Q: The target is a globin domain-containing protein from Actinomycetes: MDKQILEESLASVGLPDDGLTVRFYEILFERYPDVEPMFQRDNKVQAAMLRTAIVSVIDNLDDGEWLTTNLESLGQRHAAMGVTAPMYEAVGECMIAAMTEIGGDAWTPAMTREWGEALSAVSALMLAGYPHT
The starting design is an 87-residue minibinder: SNYDFDAAMERFAELAERAFRAKRAIKRGEGDREELERELERLYREARELSERIYEEAERSYRENGTVGVNPLDLFVMHIAVAALAN

A model of the two together, with the target as the first chain:
Amino acid sequence: MDKQILEESLASVGLPDDGLTVRFYEILFERYPDVEPMFQRDNKVQAAMLRTAIVSVIDNLDDGEWLTTNLESLGQRHAAMGVTAPMYEAVGECMIAAMTEIGGDAWTPAMTREWGEALSAVSALMLAGYPHT
Amino acid sequence: SNYDFDAAMERFAELAERAFRAKRAIKRGEGDREELERELERLYREARELSERIYEEAERSYRENGTVGVNPLDLFVMHIAVAALAN
């Protein structure tokens, strides 16, 4: 995963203006309407902190212990609340689609690839926290 | 169904924003370092404790009612914010 490409792509999508977030949810609910009841809530923390959270993950991409510890515990929480493995793929797909639209001419195939790799790695670490049955 | 997730998430966002502001001020050498460190520790402790309560209530709501009451992406952002403040 290339931190520089991920950081450059954040500039292209204009956080925290929430245009990315609005577009993300429009795409998500259009493509995966079954997830709407779970995701259709007041998003106070996203409005305040989404950029900070994204930057914090990017800053720690070289810290496998930090990523593993925090993402597995988050996955454990999500499992306890009924978030399913397919939902991770749906969110990742729709986030990249939204970033591609907002980024426009500034968005490159390399950015799509690097975000796909980053989101897959995050999802894998979160799913590693799911209980074995 | 009785837990006010909207109020809890709003309070969390307020605590987290203040905590990150203090953390940035410490890193930049701005203001009274000792006072800012005490403020950051208090805000972090409050934010962490609130986040644990939100998780417990969300898990309970799902088990009892089949609904979480809070957006999972908000929980992701909340979790990462607490993790970043811990360091």
Where do they meet?

A: The binder's third helix lies along a largely hydrophobic site that includes target Phe39, Met49, Leu50, Ala53, Val57, Trp66 and Leu74. Its first helix covers target Val45 and Met49, while its second helix and the following loop reach target Arg77, Met81 and Arg41. Every structure and binding effect here is a model's prediction, not an experimental finding.

Q: Does a first step with D74E and I80K outperform the starting design?

A: No, it is predicted to underperform badly. Binder Asp74 hydrogen-bonds to target Gln46, and binder Ile80 sits against target Ala53, Val57 and Trp66. The variant cannot be placed with confidence, so its contacts are unknown. A charge in that hydrophobic patch is a plausible cause, but the longer glutamate could also contribute.

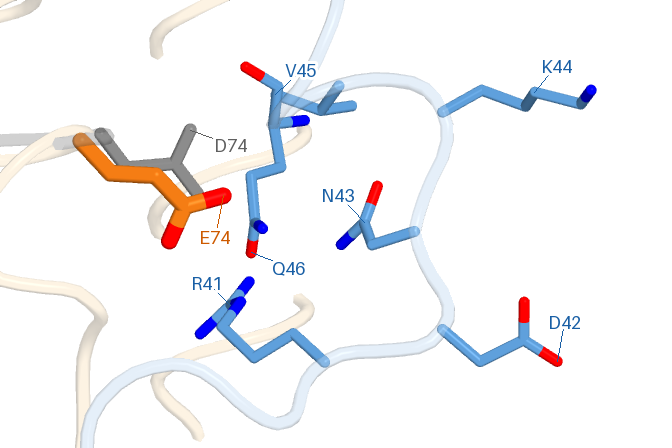
D74E is shown by target Asn43, Val45 and Gln46, with the old side chain gray, the new one orange and target residues blue. Dashes in these pictures mark polar contacts in a single prediction; the discussion ignores those that don't recur across predictions.

Q: What's the binding outcome of A16I?

A: No meaningful shift is predicted. Alanine and isoleucine both rest on target Met49 from the binder's first helix, so the extra bulk seems tolerated but finds no new partner. The starting design remains the parent sequence.

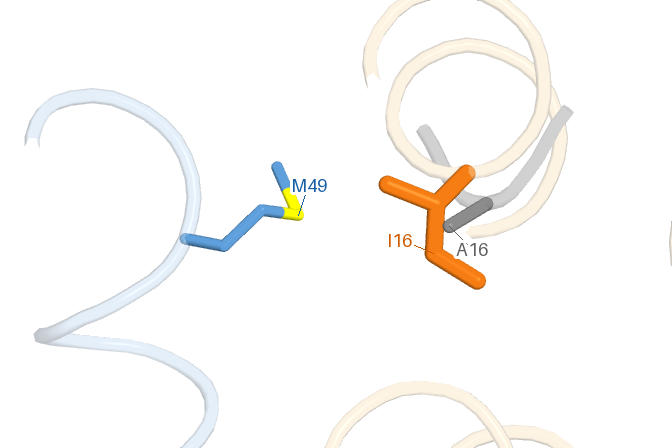
A16I is shown beside target Met49.

Q: Are Y55T and P72E likely to hurt the interaction?

A: Yes, the predicted loss is large. Binder Thr55 keeps target Arg77 but loses the tyrosine's contact with target Met81. Binder Glu72, at the start of the third helix, gives up the proline's contact with target Phe39 and its backbone hydrogen bond to target His78. The whole binder shifts, and either loss of nonpolar packing could be responsible.

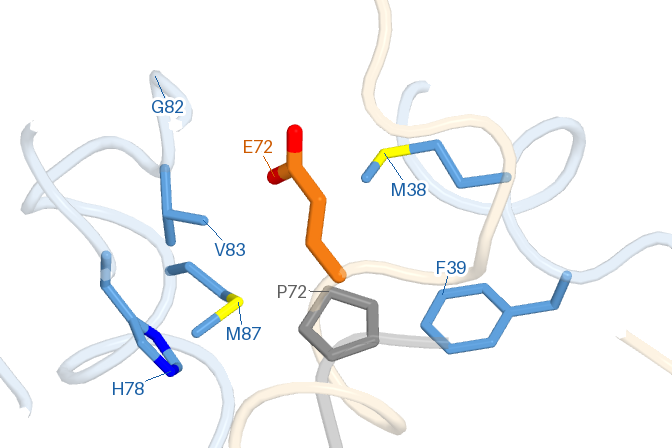
P72E is shown among target Met38, Phe39, His78 and Val83.

Q: Could L75K and A83I cost the binder some of its grip?

A: Yes, the modelled grip loosens sharply. Binder Lys75 keeps the leucine's partner, target Met81, and adds target His78. Binder Ile83 meets target Trp66 and Asn70, as alanine does. The local contacts reveal little, though a partly buried charge or crowding at position 83 could be costly.

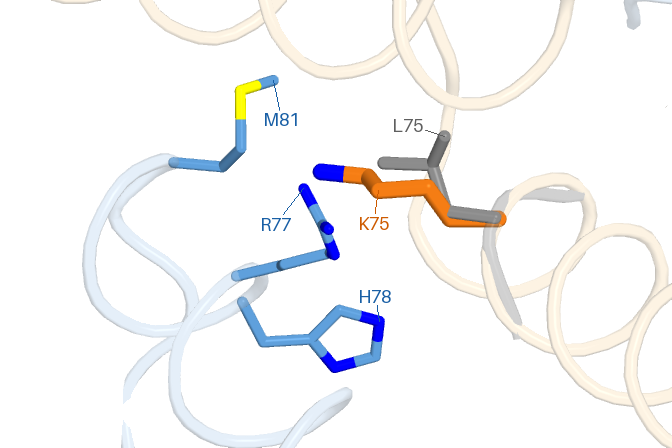
L75K is shown with target Arg77, His78 and Met81.

Q: Does F76L outperform the parent sequence?

A: No, they are predicted to perform alike. Leucine reaches target Leu74 and Met126 just as the binder's phenylalanine does, suggesting that this pocket does not require an aromatic ring. The mutation is not kept.

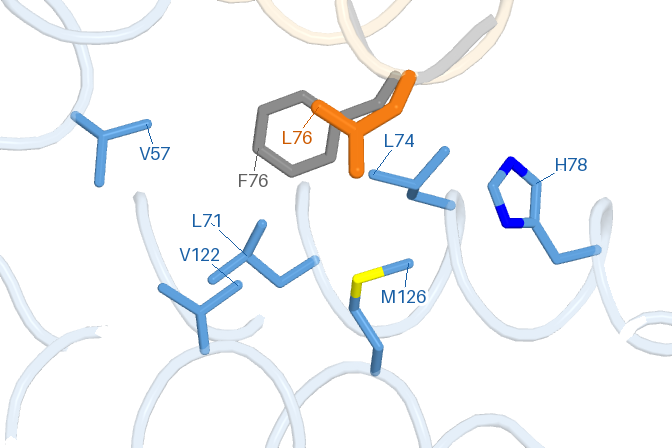
F76L is shown near target Leu74, Val122 and Met126.

Q: What's the binding outcome of E17L with I80L?

A: A predicted reduction. Binder Leu17 adds target Met49 to the glutamate's contact with target Ala48. Binder Leu80 keeps target Ala53 and Val57 but loses Trp66. That contact also disappears with F76L at no evident cost, so it is a weak explanation, and neither mutation can be singled out.

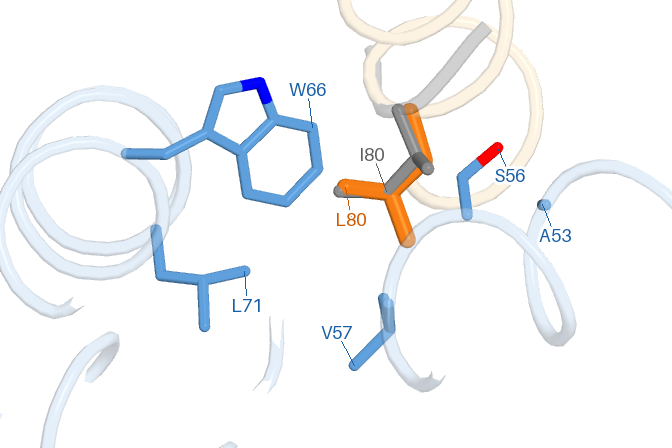
I80L is shown with target Ala53, Val57 and Trp66.

Q: Are F12L and I80D likely to hurt?

A: Yes, predicted binding falls steeply. Binder Leu12 loses the phenylalanine's packing against target Val45 and only grazes target Met49. Binder Asp80 merely brushes the patch that isoleucine fills. A short, charged side chain probably suits that surface poorly, although both positions lose packing.

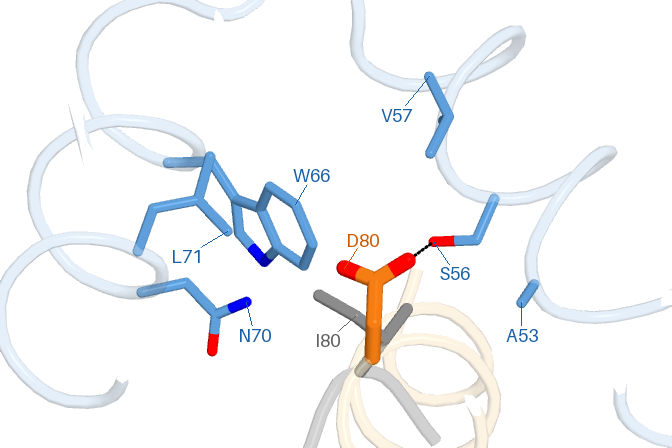
I80D is shown near target Ala53, Val57 and Trp66.

Q: Could D6E and V70A weaken the grip?

A: Yes, it is predicted to loosen. Binder Asp6 lies near the like charge of target Asp42, which glutamate hardly reaches. In the binder's loop, Val70 skims target Met38 and Arg41, while alanine skims only Met38. Such marginal contacts do not explain the decline.

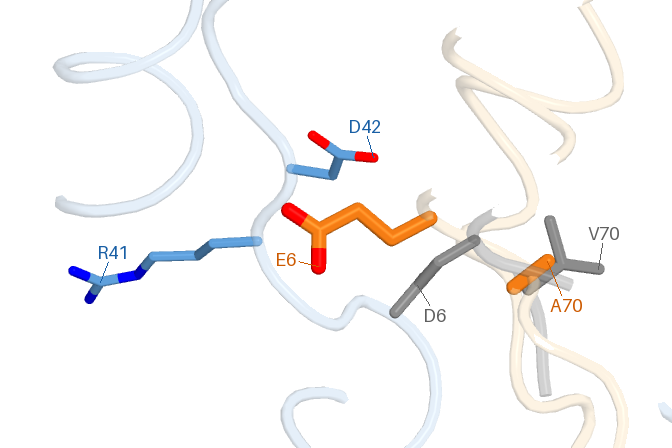
D6E and V70A are shown with target Arg41 and Asp42.

Q: Does the variant with L73Y and D74R outperform the parent sequence?

A: No, it underperforms in the prediction. Binder Leu73 lies against target Phe24 and Tyr25; tyrosine keeps Tyr25, reaches target Phe39 and Met95, and hydrogen-bonds to target Thr21. Binder Arg74 forms a salt bridge with target Asp42 but abandons the aspartate's hydrogen bonds to target Gln46. The new contacts apparently do not repay those lost, which include some along the binder's first helix.

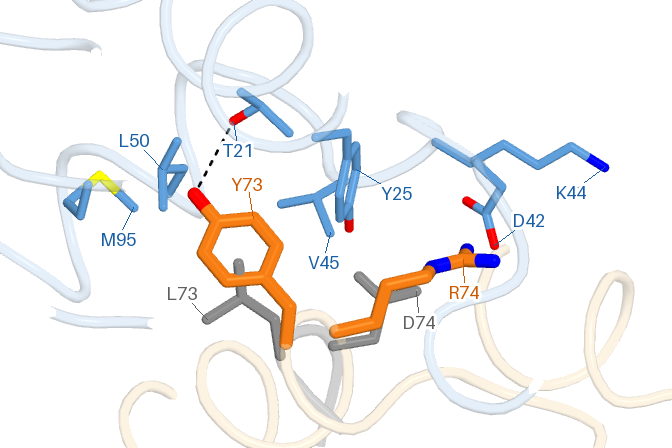
L73Y and D74R are shown with target Thr21, Tyr25, Asp42 and Met95.

Q: What's the binding outcome of M9F with H79T?

A: A reduction is predicted. Binder Phe9 covers target Val45 as methionine does. Binder His79 hydrogen-bonds to target Ser73 and the backbone of target Asn70, whereas threonine retains only the packing against target Leu74. It is probably too short to bridge those polar groups, though its effect is not isolated.

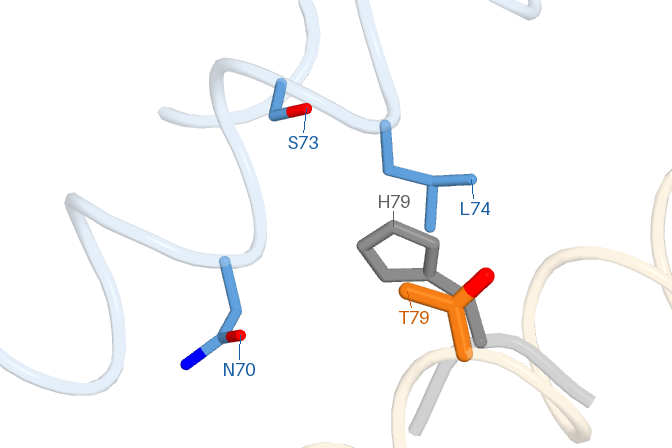
H79T is shown with target Asn70, Ser73 and Leu74.

Q: Is N87S likely to hurt the interaction?

A: No, predicted binding stays about the same. The binder's last residue only brushes target Trp66 as either asparagine or serine, so it seems to contribute little. The parent sequence stays.

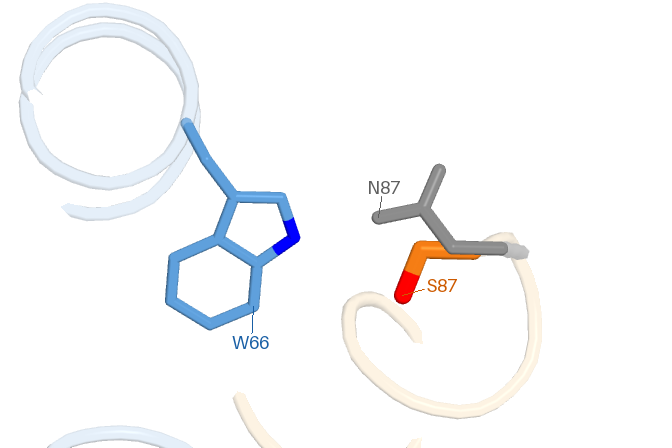
N87S is shown near target Trp66.

Q: Could A84L cost some grip?

A: Yes, the computed grip loosens. Binder Ala84 scarcely reaches target Ser56 and Trp66, and leucine presses against both. Meanwhile the binder's first helix loses contacts with target Val45 and Ala48 and picks up Lys44. Bulk near the end of the third helix may nudge the binder out of its best fit.

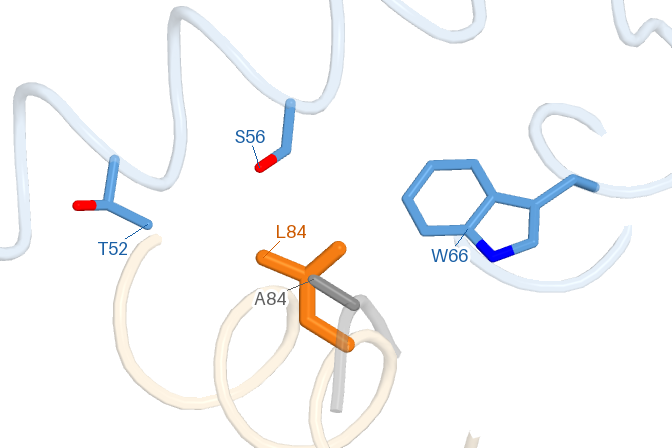
A84L is shown with target Thr52, Ser56 and Trp66.

Q: Do Y55E and I80V together outperform the parent sequence?

A: No, they are predicted to fall far behind. Binder Glu55 gains a salt bridge to target Arg77 but loses the tyrosine's contact with target Met81. Binder Val80 keeps target Ala53 and Val57 without reaching Trp66. Both side chains offer less nonpolar surface, and the salt bridge apparently cannot compensate.

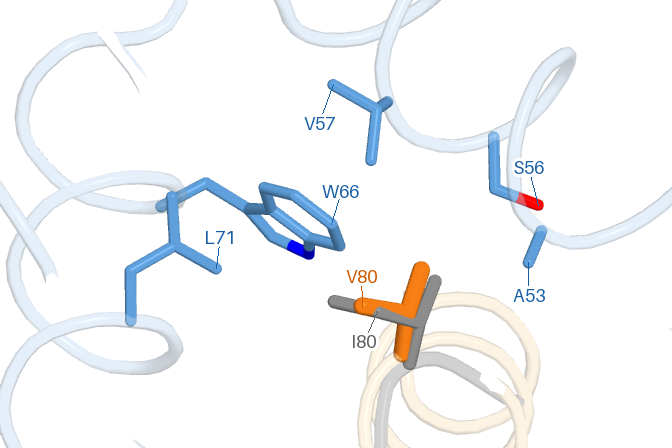
I80V is shown with target Ala53, Val57 and Trp66.

Q: What's the binding outcome of E10V?

A: No meaningful shift in the prediction. Valine leans on target Lys44, which binder Glu10 hardly touches. Contact with a flexible lysine at the rim probably adds little, and the mutation is set aside.

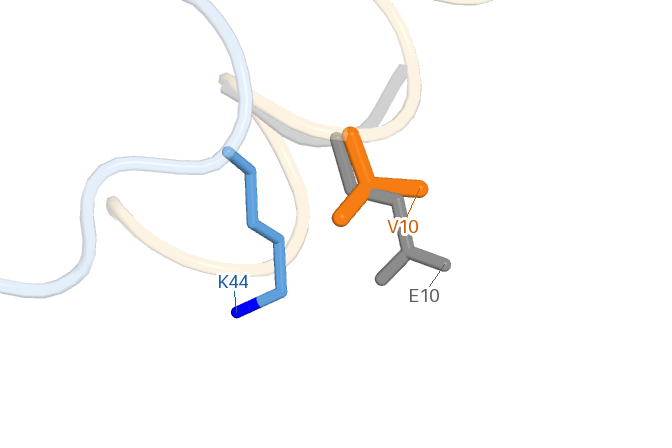
E10V is shown beside target Lys44.

Q: Are P72I and V77T likely to hurt?

A: No, they are predicted to help. Binder Ile72 keeps the proline's packing against target Met38, Phe39 and Val83, and trades a backbone hydrogen bond to target His78 for packing against it. Unlike proline, it has a backbone NH, which probably accounts for its new hydrogen bond to the backbone of target Met38. Binder Thr77 keeps the valine's contacts with target Met49, Leu50 and Ala53 but loses Val45. Neither mutation is tested alone, and both enter the new parent sequence.

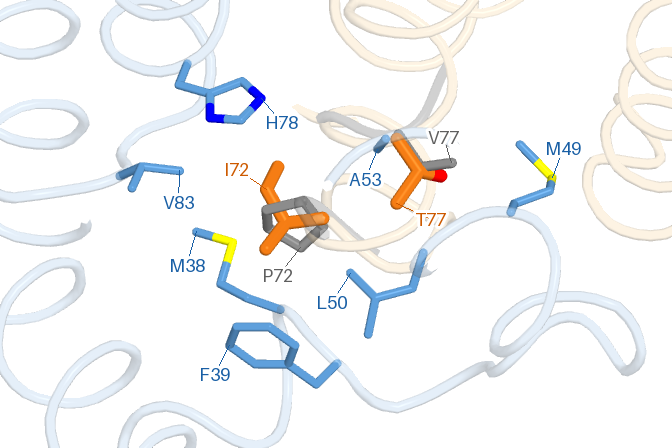
P72I and V77T are shown with target Met38, Phe39, Met49, Leu50 and Ala53.

Q: Could N71D and A83G cost this parent sequence some grip?

A: Yes, it is expected to loosen. Binder Asn71, just before the third helix, hydrogen-bonds to target Tyr25 and the backbone of target Phe39. Aspartate keeps Tyr25 but swaps the Phe39 bond for bonds to target Gln46 and the backbone of Gln40. Binder Gly83 keeps a backbone hydrogen bond to target Trp66 but loses the alanine's packing against target Trp66 and Asn70. The added charge, the lost methyl group or glycine's weak helix preference could each matter.

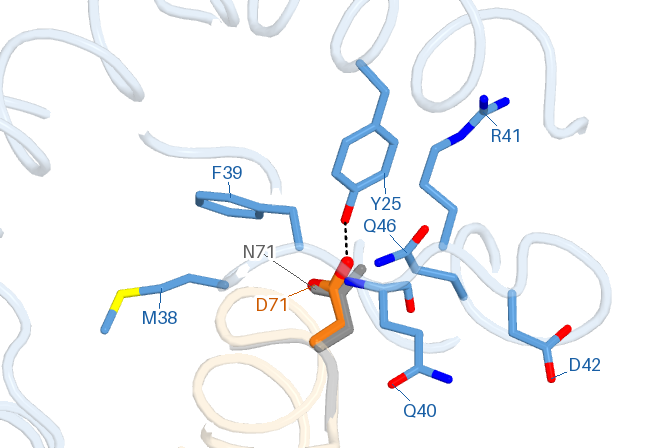
N71D is shown with target Tyr25, Phe39, Gln40 and Gln46.

Q: Does V68P outperform the parent sequence?

A: Yes, it is predicted to bind better. In the binder's loop, proline sits against target Met38 and Met81 just as valine does, while binder His79 gains a hydrogen bond to the backbone of target Leu74. With the local partners unchanged, the ring may help by holding the loop in its bound shape. V68P joins the parent sequence.

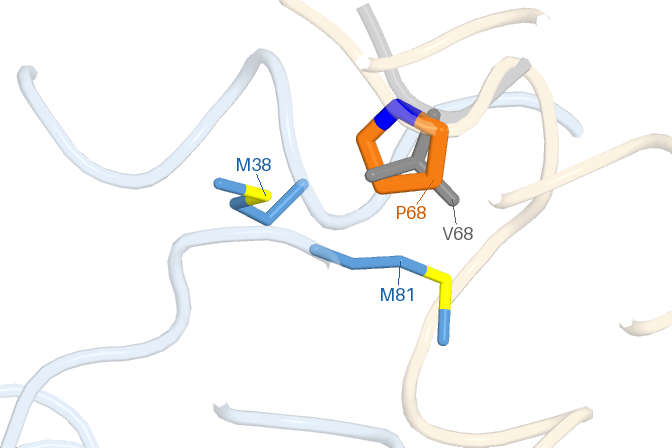
V68P is shown with target Met38 and Met81.

Q: What's the binding outcome of A58W with G69D?

A: A predicted reduction, so neither is kept. Binder Trp58 packs against target Met81, which alanine now only grazes. Binder Asp69 replaces the glycine's backbone hydrogen bond to target Arg41 with a salt bridge. Elsewhere, binder Phe12 and Ala13 lose target Met49. The bulky ring may displace the binder, or the loop may need glycine's backbone freedom.

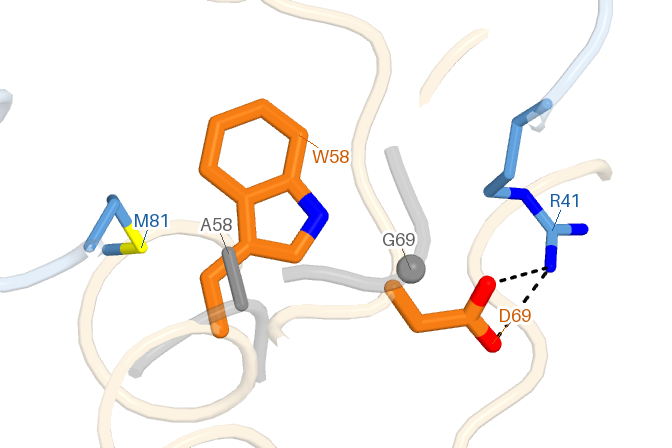
G69D and A58W are shown with target Arg41 and Met81.

Q: Which design is best overall?

A: The one carrying V68P, P72I and V77T, which has a confidently modelled interface and is predicted to bind far better than the start: SNYDFDAAMERFAELAERAFRAKRAIKRGEGDREELERELERLYREARELSERIYEEAERSYRENGTPGVNILDLFTMHIAVAALAN

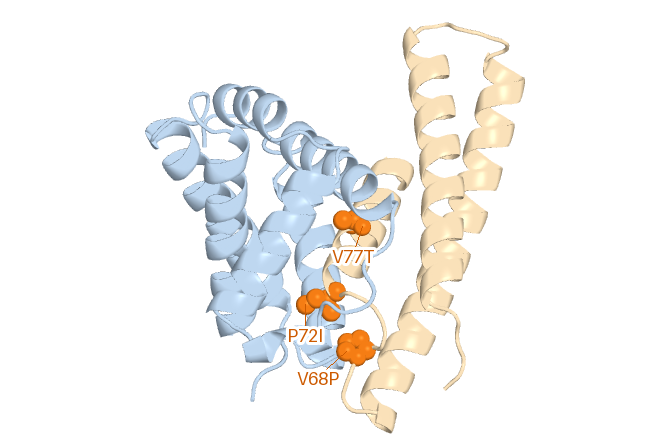
The final complex shows the target in pale blue, the binder in pale orange and the side chains that differ from the start as orange spheres.

Q: What does this target want from a binder?

A: The predictions favor a snug third helix preceded by a well-shaped loop. On the binder, that means proline at 68 against target Met38 and Met81, and isoleucine at 72 against target Met38 and Phe39, paired with threonine at 77. Nonpolar side chains appear to suit binder positions 75, 76 and 80, with phenylalanine or leucine at 76 and isoleucine at 80.

They also favor keeping binder Gly69, Asn71, Asp74 and His79 for their hydrogen bonds, Tyr55 over target Arg77 and Met81, and alanine at 83 and 84. Most of these preferences come from paired mutations, so they are tentative.

The modelled results argue against charges at binder positions 72, 75 and 80, extra bulk at 84, and trading established packing or hydrogen bonds for a salt bridge. Changes at binder positions 10, 16 and 87 make little predicted difference.